# Side-chain swaps in an antibody Fv against Wsv483

The target is the putative protein Wsv483, possibly just one domain of it: MAITYDEVWISTMREINICKDYIRNYEKKILSLEKELGIKASQLNEDMLKDKKIRKLYETKLALEREQERLKGLEELLK

The starting Fv, numbered sequentially along each chain, is: VH: QVQLLESGGGLVQPGRSLRLSCAASGFILSSFDMHWVRQPPGKGLEWVSGSLLNGRFTVYADSVKGRFTISRDSAKNSLHLQMNSLRVEDTALYYCAKVHSSSSGSVAIDFYFQIWGQGTMVTVSS VL: AIRMTQSPSSLSASVGDRVTITCRASQSIYSFLNWYQQKPGKAPNLLIYADDLLLSGVPSRFSGSGSGTDFTLTISSLQPEDFATYYCQQSFDAAATFGGGTKVEIK

Here is the predicted structure of the unmutated complex.
């Protein structure tokens, strides 16, 4: 019988896909907020975070970065 | 210019074997996930098998599991499908397909069958 | 295996009509849903990937929507070149399964 990395492989690949879906959604939200605010998330500083919507943009950028790190970890498991 | 060319189809009796080949040109086959997709005459598309991560992970439709084997030949830059114990319901046009997928540690959910061959016809009939 | 149920199996429409095709997955596939167009004697061509992302060069009259289990392909104003068979395909699982297809015919 050919060896399958059956349930572990399938589970890891599914987790990767879920993680990619979160990333796509965070990126969409960032783009939407950047257009609404006229600001790039890369240009944020502490003084700007007083505005509620700008803080939302910042929080979404952080969530994106956390998911990108999680994706890297999951992809390492397939190596 | 990226191309896929399938071959090895034909008319065979039930219970016999065929080996399909898919020659890739314009790209390095080992860099992409590759699949076989079939289409019975007058019917819809049916996924058959995939070779993922340069063949480290292979996956099969339940209908062909145990009978079909997908493989790669890096020297010939080709994908293959060994089809054993053929049945009448395996009668179809068999496509080779290249996945478009880019992952630079970001963002793209872009897995899809980007490039298809013209197909090779397999007819299983007594 | 994730089953993809596509409806209708066929429809007749006139040039200029709005056409809607639906696809339902047997479990959540998040946004991992692609749409292909196939004309007789030809291999399928991708139209939309990741639910709603239009491939470069595909006319803007094509759009995708949905998430989870229920997805829709819409052609806002049908053109003569759009008479073809359309397939959904999930890319969430390693076993990439297709819907049964929808044949769009001229009325």
């Amino acid at each position: 019988m050919a060896i399958t990395y059956d349930e572990v492989w399938i589970s890891t690949m599914r987790e990767i896909n879920i993680c990619k879906d979160y990333i796509r959604n965070y990126e969409k939200k960032i783009l939407s907020l950047e257009k609404e605010l006229g600001i790039k998330a890369s240009q944020l500083n502490e003084d700007m975070l007083k505005d509620k919507k700008i803080r939302k943009l910042y929080e979404t950028k952080l969530a994106l970065e956390r998911e990108q790190e999680r994706l890297k970890g999951l992809e390492e498991l397939l190596k | 210019q990226v191309q896929l060319l399938e071959s090895g189809g034909g008319l065979v009796q039930p219970g016999r074997s065929l080996r399909l080949s898919c020659a890739a040109s314009g790209f390095i086959l080992s860099s992409f996930d590759m699949h076989w997709v079939r289409q019975p005459p007058g019917k819809g598309l049916e996924w058959v098998s995939g070779s993922l991560l340069n063949g480290r992970f292979t996956v099969y439709a339940d209908s062909v599991k145990g009978r079909f084997t997908i493989s790669r030949d890096s020297a010939k830059n080709s994908l293959h499908l060994q089809m054993n114990s053929l049945r009448v319901e395996d009668t179809a046009l068999y496509y080779c397909a290249k996945v478009h997928s880019s992952s630079s540690g970001s963002v793209a959910i872009d897995f899809y069958f980007q490039i298809w061959g013209q197909g090779t016809m397999v007819t299983v009939s007594s | 295996a994730i089953r993809m149920t596509q409806s209708p199996s066929s429809l007749s429409a006139s040039v200029g009509d709005r056409v809607t095709i639906t696809c339902r997955a047997s479990q959540s596939i998040y946004s991992f849903l692609n749409w292909y167009q196939q004309k007789p004697g030809k291999a399928p061509n991708l139209l939309i990937y990741a639910d709603d992302l239009l491939l470069s060069g595909v006319p803007s009259r094509f759009s995708g929507s949905g998430s989870g289990t229920d997805f829709t392909l819409t052609i806002s104003s049908l053109q003569p070149e759009d008479f073809a068979t359309y397939y959904c395909q999930q890319s969430f699982d390693a076993a990439a399964t297709f819907g049964g297809g929808t044949k769009v015919e001229i009325k």

Every structure and every effect on binding described here comes from computation, not from experiment.

## Aromatic residues of both chains

Is predicted binding enhanced by light-chain F32I?

No, it is diminished. In the starting design, this CDR-L1 ring rests against target N17 and D21. Branched isoleucine may cover them less well, but the variant cannot be placed reliably enough to tell.

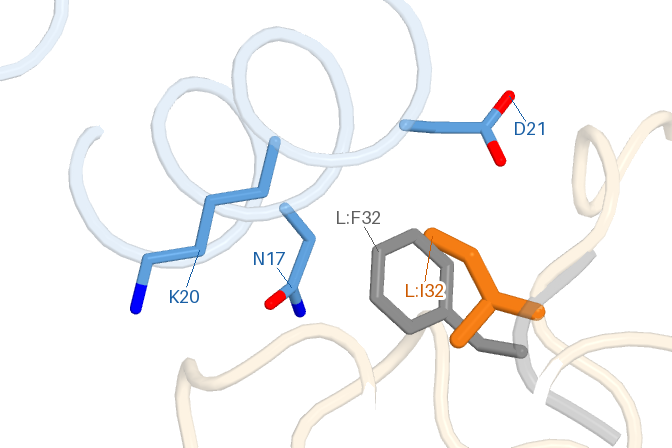
Light-chain F32I beside target N17, K20 and D21, with the old side chain gray, the new one orange and target residues blue. Dashes in these pictures mark polar contacts in a single prediction; the text counts only contacts that most of the models share.

Is heavy-chain F57W expected to bind more tightly or more loosely than the starting design?

More loosely. The CDR-H2 phenylalanine lies against target W9. The larger tryptophan may crowd that spot, although its position is uncertain.

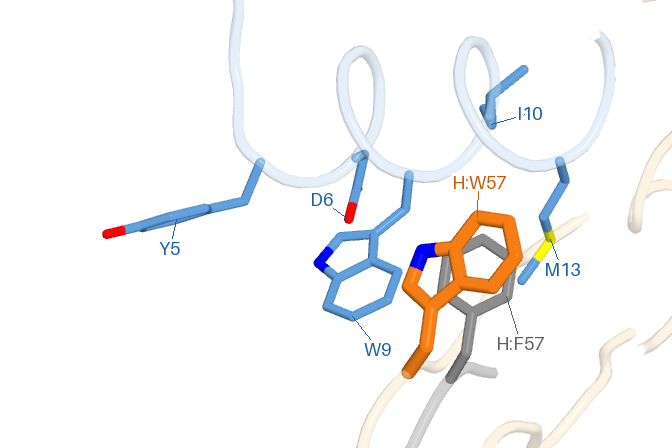
Heavy-chain F57W near target D6, W9 and I10.

What's the computed verdict on light-chain Y30F?

Unfavorable: weaker predicted binding. The CDR-L1 tyrosine covers target I18 and D21, and the swap removes only its hydroxyl. That group seems useful, but the old contacts do not show why, and the new ones are unresolved.

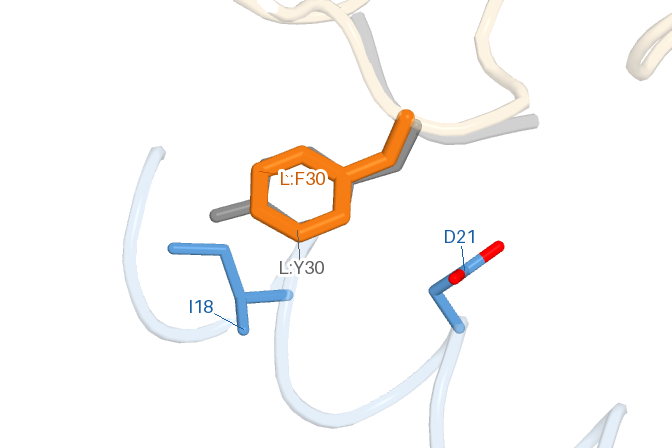
Light-chain Y30F with target I18 and D21.

Does light-chain F92L enhance modelled binding?

No, it weakens it. This CDR-L3 phenylalanine spans target R14, N17 and I18, and its backbone hydrogen-bonds to N17. The variant gives no dependable structure, but leucine plausibly offers too little surface for this patch.

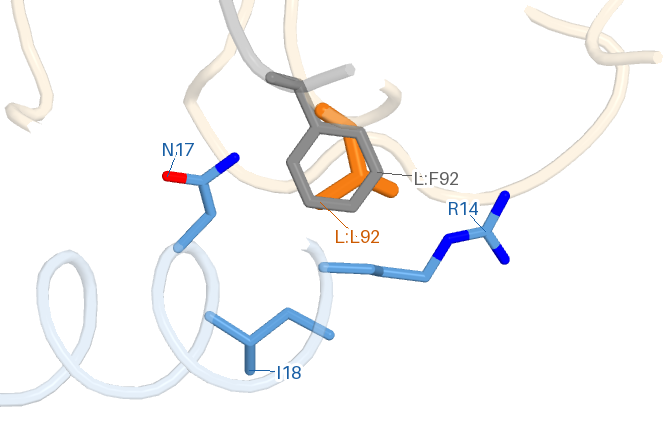
Light-chain F92L with target R14, N17 and I18.

## Heavy-chain position 57, CDR-H3 and CDR-L1

Does heavy-chain F57L make a tighter or a looser predicted binder?

Tighter. Where phenylalanine meets only target W9, leucine reaches D6, W9 and I10. A flexible, nonpolar side chain appears to fit between these helical turns better than a rigid ring. This becomes the best design so far.

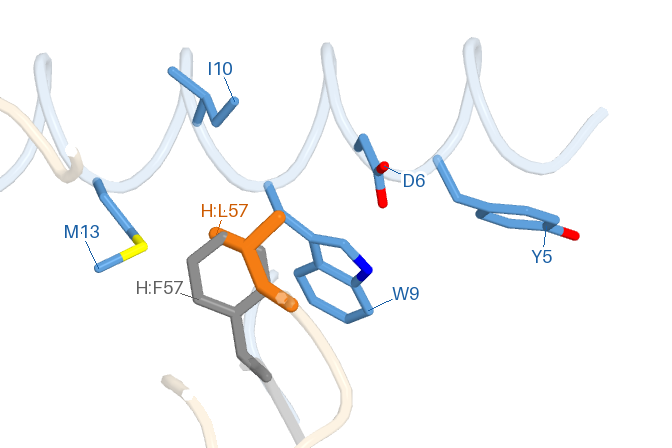
Heavy-chain F57L among target D6, W9, I10 and M13.

What's the verdict on heavy-chain L57F/S106G?

Unfavorable: much weaker predicted binding. The step gives up leucine's fit against target D6, W9 and I10, and removes the CDR-H3 serine hydroxyl that hydrogen-bonds to target E27. Both losses may contribute, though the resulting arrangement is unclear.

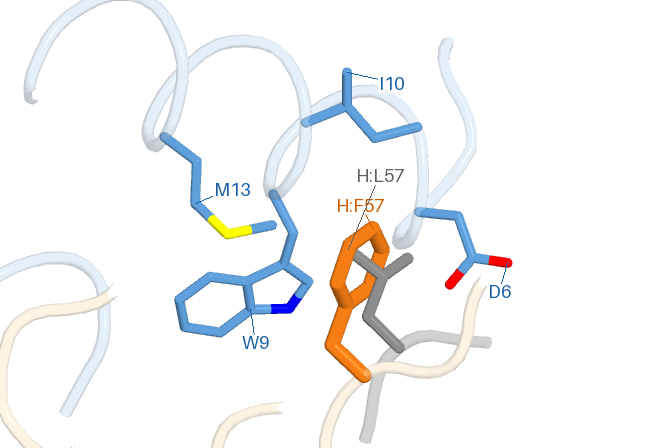
Heavy-chain L57F near target D6, W9, I10 and M13.

Is computed binding enhanced by heavy-chain S106E/light-chain F32L?

No, it is diminished. Glutamate loses the serine's hydrogen bond to target E27 and finds no lasting partner, perhaps because like charges repel. Leucine keeps the old ring's contact with target N17, but light-chain F92 no longer nestles against that residue. New hydrogen bonds join heavy-chain R56 to the target K79 backbone and the light-chain S91 backbone to target N17. This step cannot apportion the loss between its swaps.

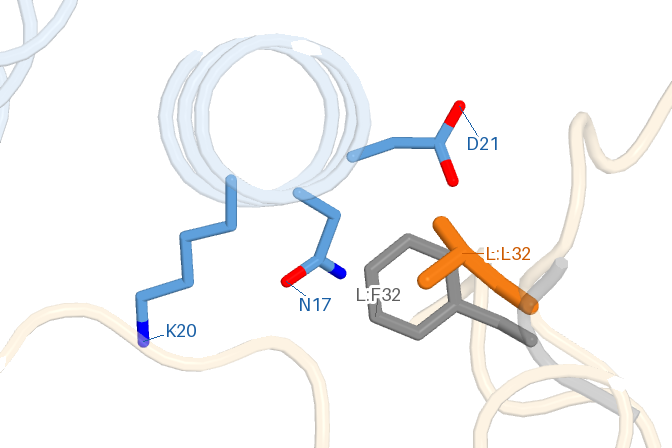
Light-chain F32L beside target N17, K20 and D21.

Relative to the best design so far, is heavy-chain L57R tighter or looser?

Far looser, by prediction. Arginine could in principle pair with target D6, but leucine also lies against nonpolar W9 and I10. No trustworthy structure emerges, so the cost of burying a charge there is only a likely explanation.

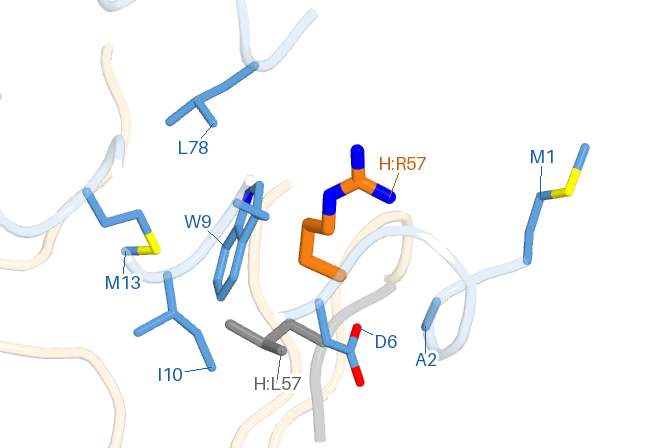
Heavy-chain L57R with nearby target residues, including D6, W9 and I10.

## Contacts along the target helices

How does light-chain Y30I fare?

Poorly: predicted binding is much weaker. Tyrosine's ring and hydroxyl both disappear from beside target I18 and D21, and where isoleucine settles is unknown. Since phenylalanine costs less here, the ring itself probably matters.

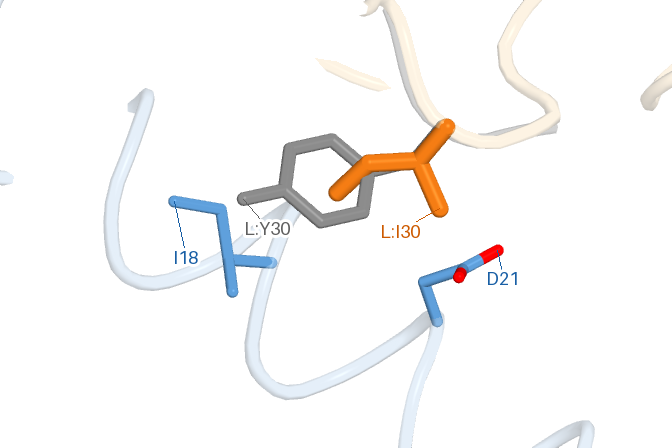
Light-chain Y30I, overlaid on the earlier design's pose, with target I18 and D21.

Does heavy-chain R56F strengthen predicted binding?

No, it greatly weakens it. This CDR-H2 arginine donates a hydrogen bond to the backbone of target L78, at the end of a helix. Phenylalanine's side chain cannot do that, which may explain the drop, although the variant's geometry is in doubt.

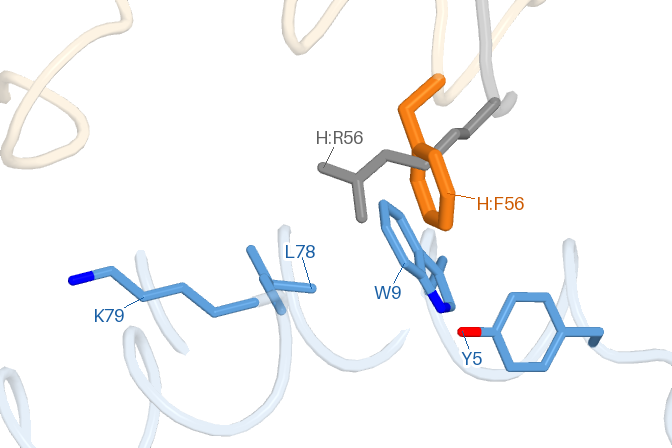
Heavy-chain R56F near target Y5, W9, L78 and K79.

## The light-chain loops

Is light-chain D51A/A94P modelled as a tighter or a looser binder?

Tighter. Position 51 in CDR-L2 makes no persistent target contact before or after. In CDR-L3, proline settles against target I10 and M13, which alanine does not engage. That nonpolar contact, and perhaps a stiffer loop, could explain the gain, but neither swap is tested alone. Both join heavy-chain F57L in the best design so far.

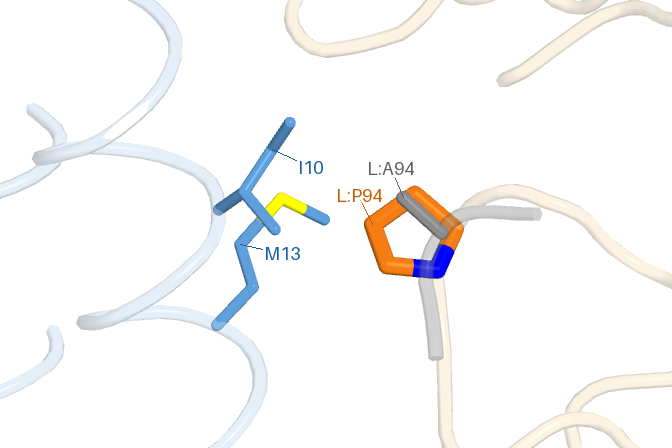
Light-chain A94P with target I10 and M13.

What's the verdict on light-chain S31D/L53Y?

Unfavorable: far weaker computed binding. The serine hydrogen-bonds to target D21 and R24, while the CDR-L2 leucine just grazes R24. Aspartate may be repelled by D21, and tyrosine may be too bulky, but with paired swaps and no reliable structure the cause stays open.

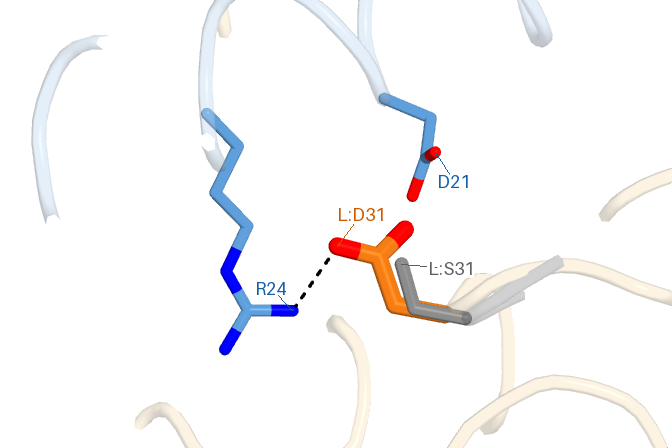
Light-chain S31D with target D21 and R24.

Is predicted binding enhanced by light-chain A95P?

No, it is sharply diminished. Neither residue holds a contact with the target, yet heavy-chain V107 parts from target L71 and heavy-chain I109 from target K20. A second consecutive proline may distort CDR-L3 and shift the neighboring CDR-H3.

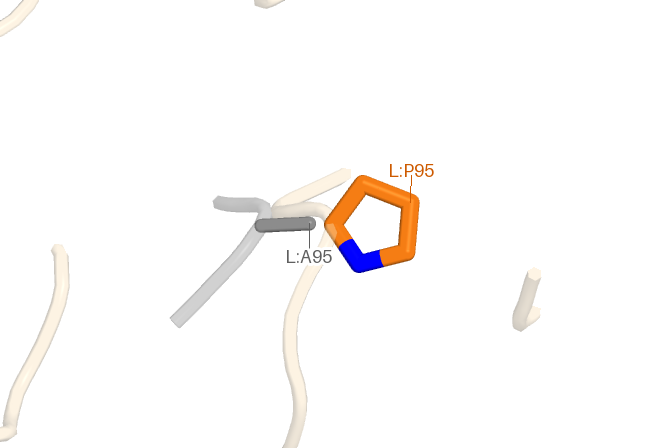
Light-chain A95P, with no target residue near enough to draw.

Is light-chain F32V expected to tighten or loosen binding?

To loosen it. The ring contacts target N17 and D21, whereas valine only brushes N17. The light-chain S91 backbone gains a hydrogen bond to N17, but heavy-chain V107 and I109 lose target L71 and R24, respectively. The ring may therefore help seat CDR-H3 as well.

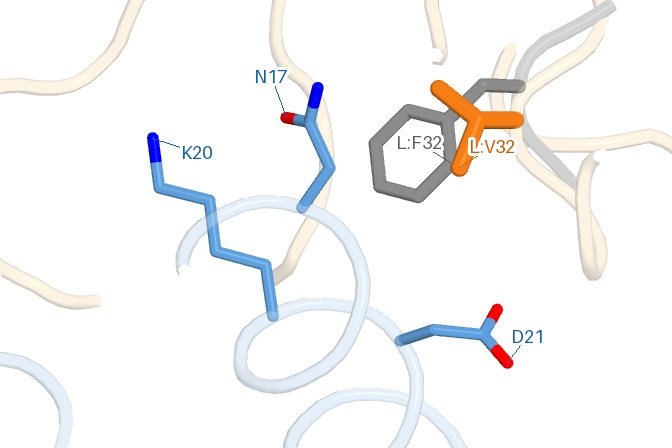
Light-chain F32V beside target N17, K20 and D21.

What's the verdict on light-chain F32L alone?

Unfavorable: weaker modelled binding. Leucine retains the contacts with target N17 and D21, light-chain A50 leans onto target R24, and the light-chain S91 backbone again bonds to N17. However, the same heavy-chain contacts vanish as with valine, and light-chain Y30 leaves target D21. Keeping the ring's own partners seems insufficient when its neighbors lose theirs.

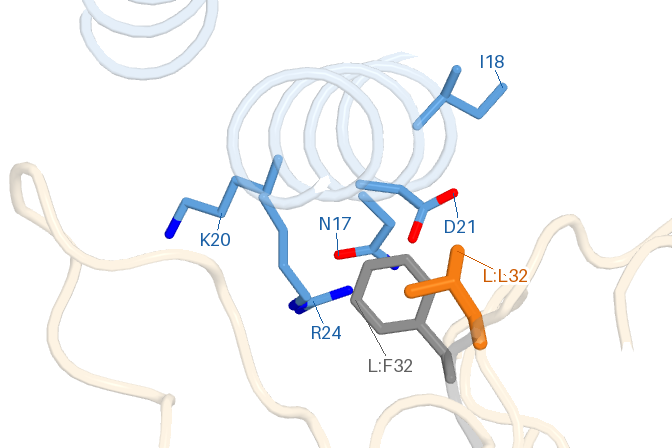
Light-chain F32L among target N17, D21 and R24.

## The CDR-H3 loop

Does heavy-chain V107G enhance predicted binding?

Yes, it does. Valine presses against target K20, I23 and L71, which glycine only skims, but the heavy-chain G105 backbone gains a hydrogen bond to target E75. Glycine's flexibility may let the loop adopt a shape worth more than the lost packing. The swap is kept.

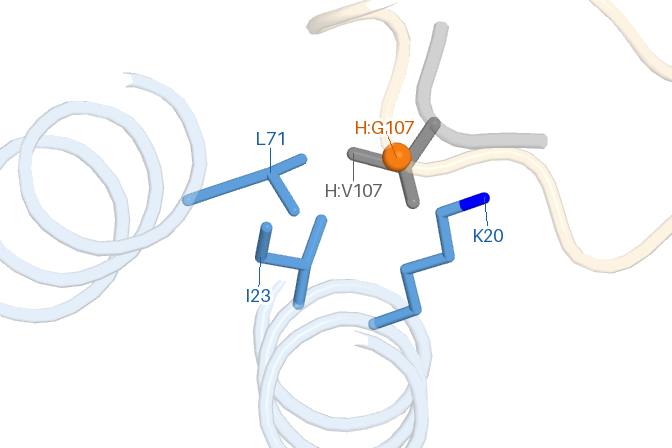
Heavy-chain V107G with target K20, I23 and L71.

## The whole interface

Which design comes out best?

It carries heavy-chain F57L/V107G and light-chain D51A/A94P. It is predicted to bind far better than the start, through a confidently modelled interface.

Its sequence is: VH: QVQLLESGGGLVQPGRSLRLSCAASGFILSSFDMHWVRQPPGKGLEWVSGSLLNGRLTVYADSVKGRFTISRDSAKNSLHLQMNSLRVEDTALYYCAKVHSSSSGSGAIDFYFQIWGQGTMVTVSS VL: AIRMTQSPSSLSASVGDRVTITCRASQSIYSFLNWYQQKPGKAPNLLIYAADLLLSGVPSRFSGSGSGTDFTLTISSLQPEDFATYYCQQSFDPAATFGGGTKVEIK

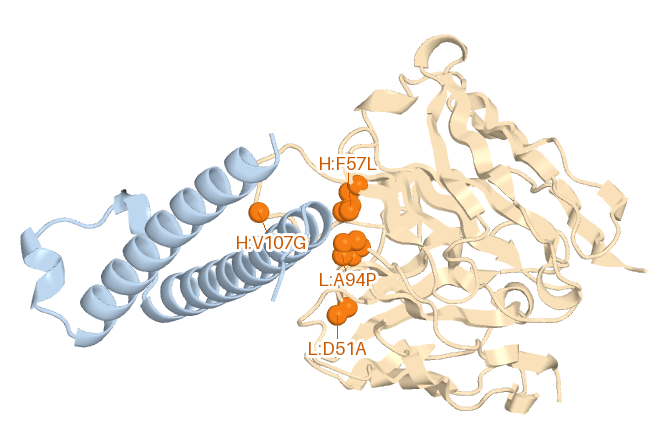
The final complex, with the target pale blue, the binder pale orange and side chains that differ from the start as orange spheres.

What does this target want from a binder?

On the light chain, the predictions favor aromatic Y30, F32 and F92 along the target helix from R14 to D21. They also favor P94 against target I10 and M13, tested only together with A51. Light-chain S31 hydrogen-bonds to target D21. Light-chain D52 forms salt bridges with target R24 and K28, and D93 with target R14, though neither aspartate is varied.

On the heavy chain, they favor leucine at 57 against target W9 and I10, hydrogen-bonding arginine at 56, and glycine at 107, with S104 and G105 bonding to target E75. Heavy-chain L52, L53 and I109 add nonpolar contact.

The predictions argue against aliphatic replacements for those light-chain rings, loss of the light-chain Y30 hydroxyl, proline at light-chain 95, phenylalanine at heavy-chain 56, and a ring or arginine at heavy-chain 57. Acidic side chains facing target D21 or E27 also look unfavorable, although that evidence comes only from paired swaps.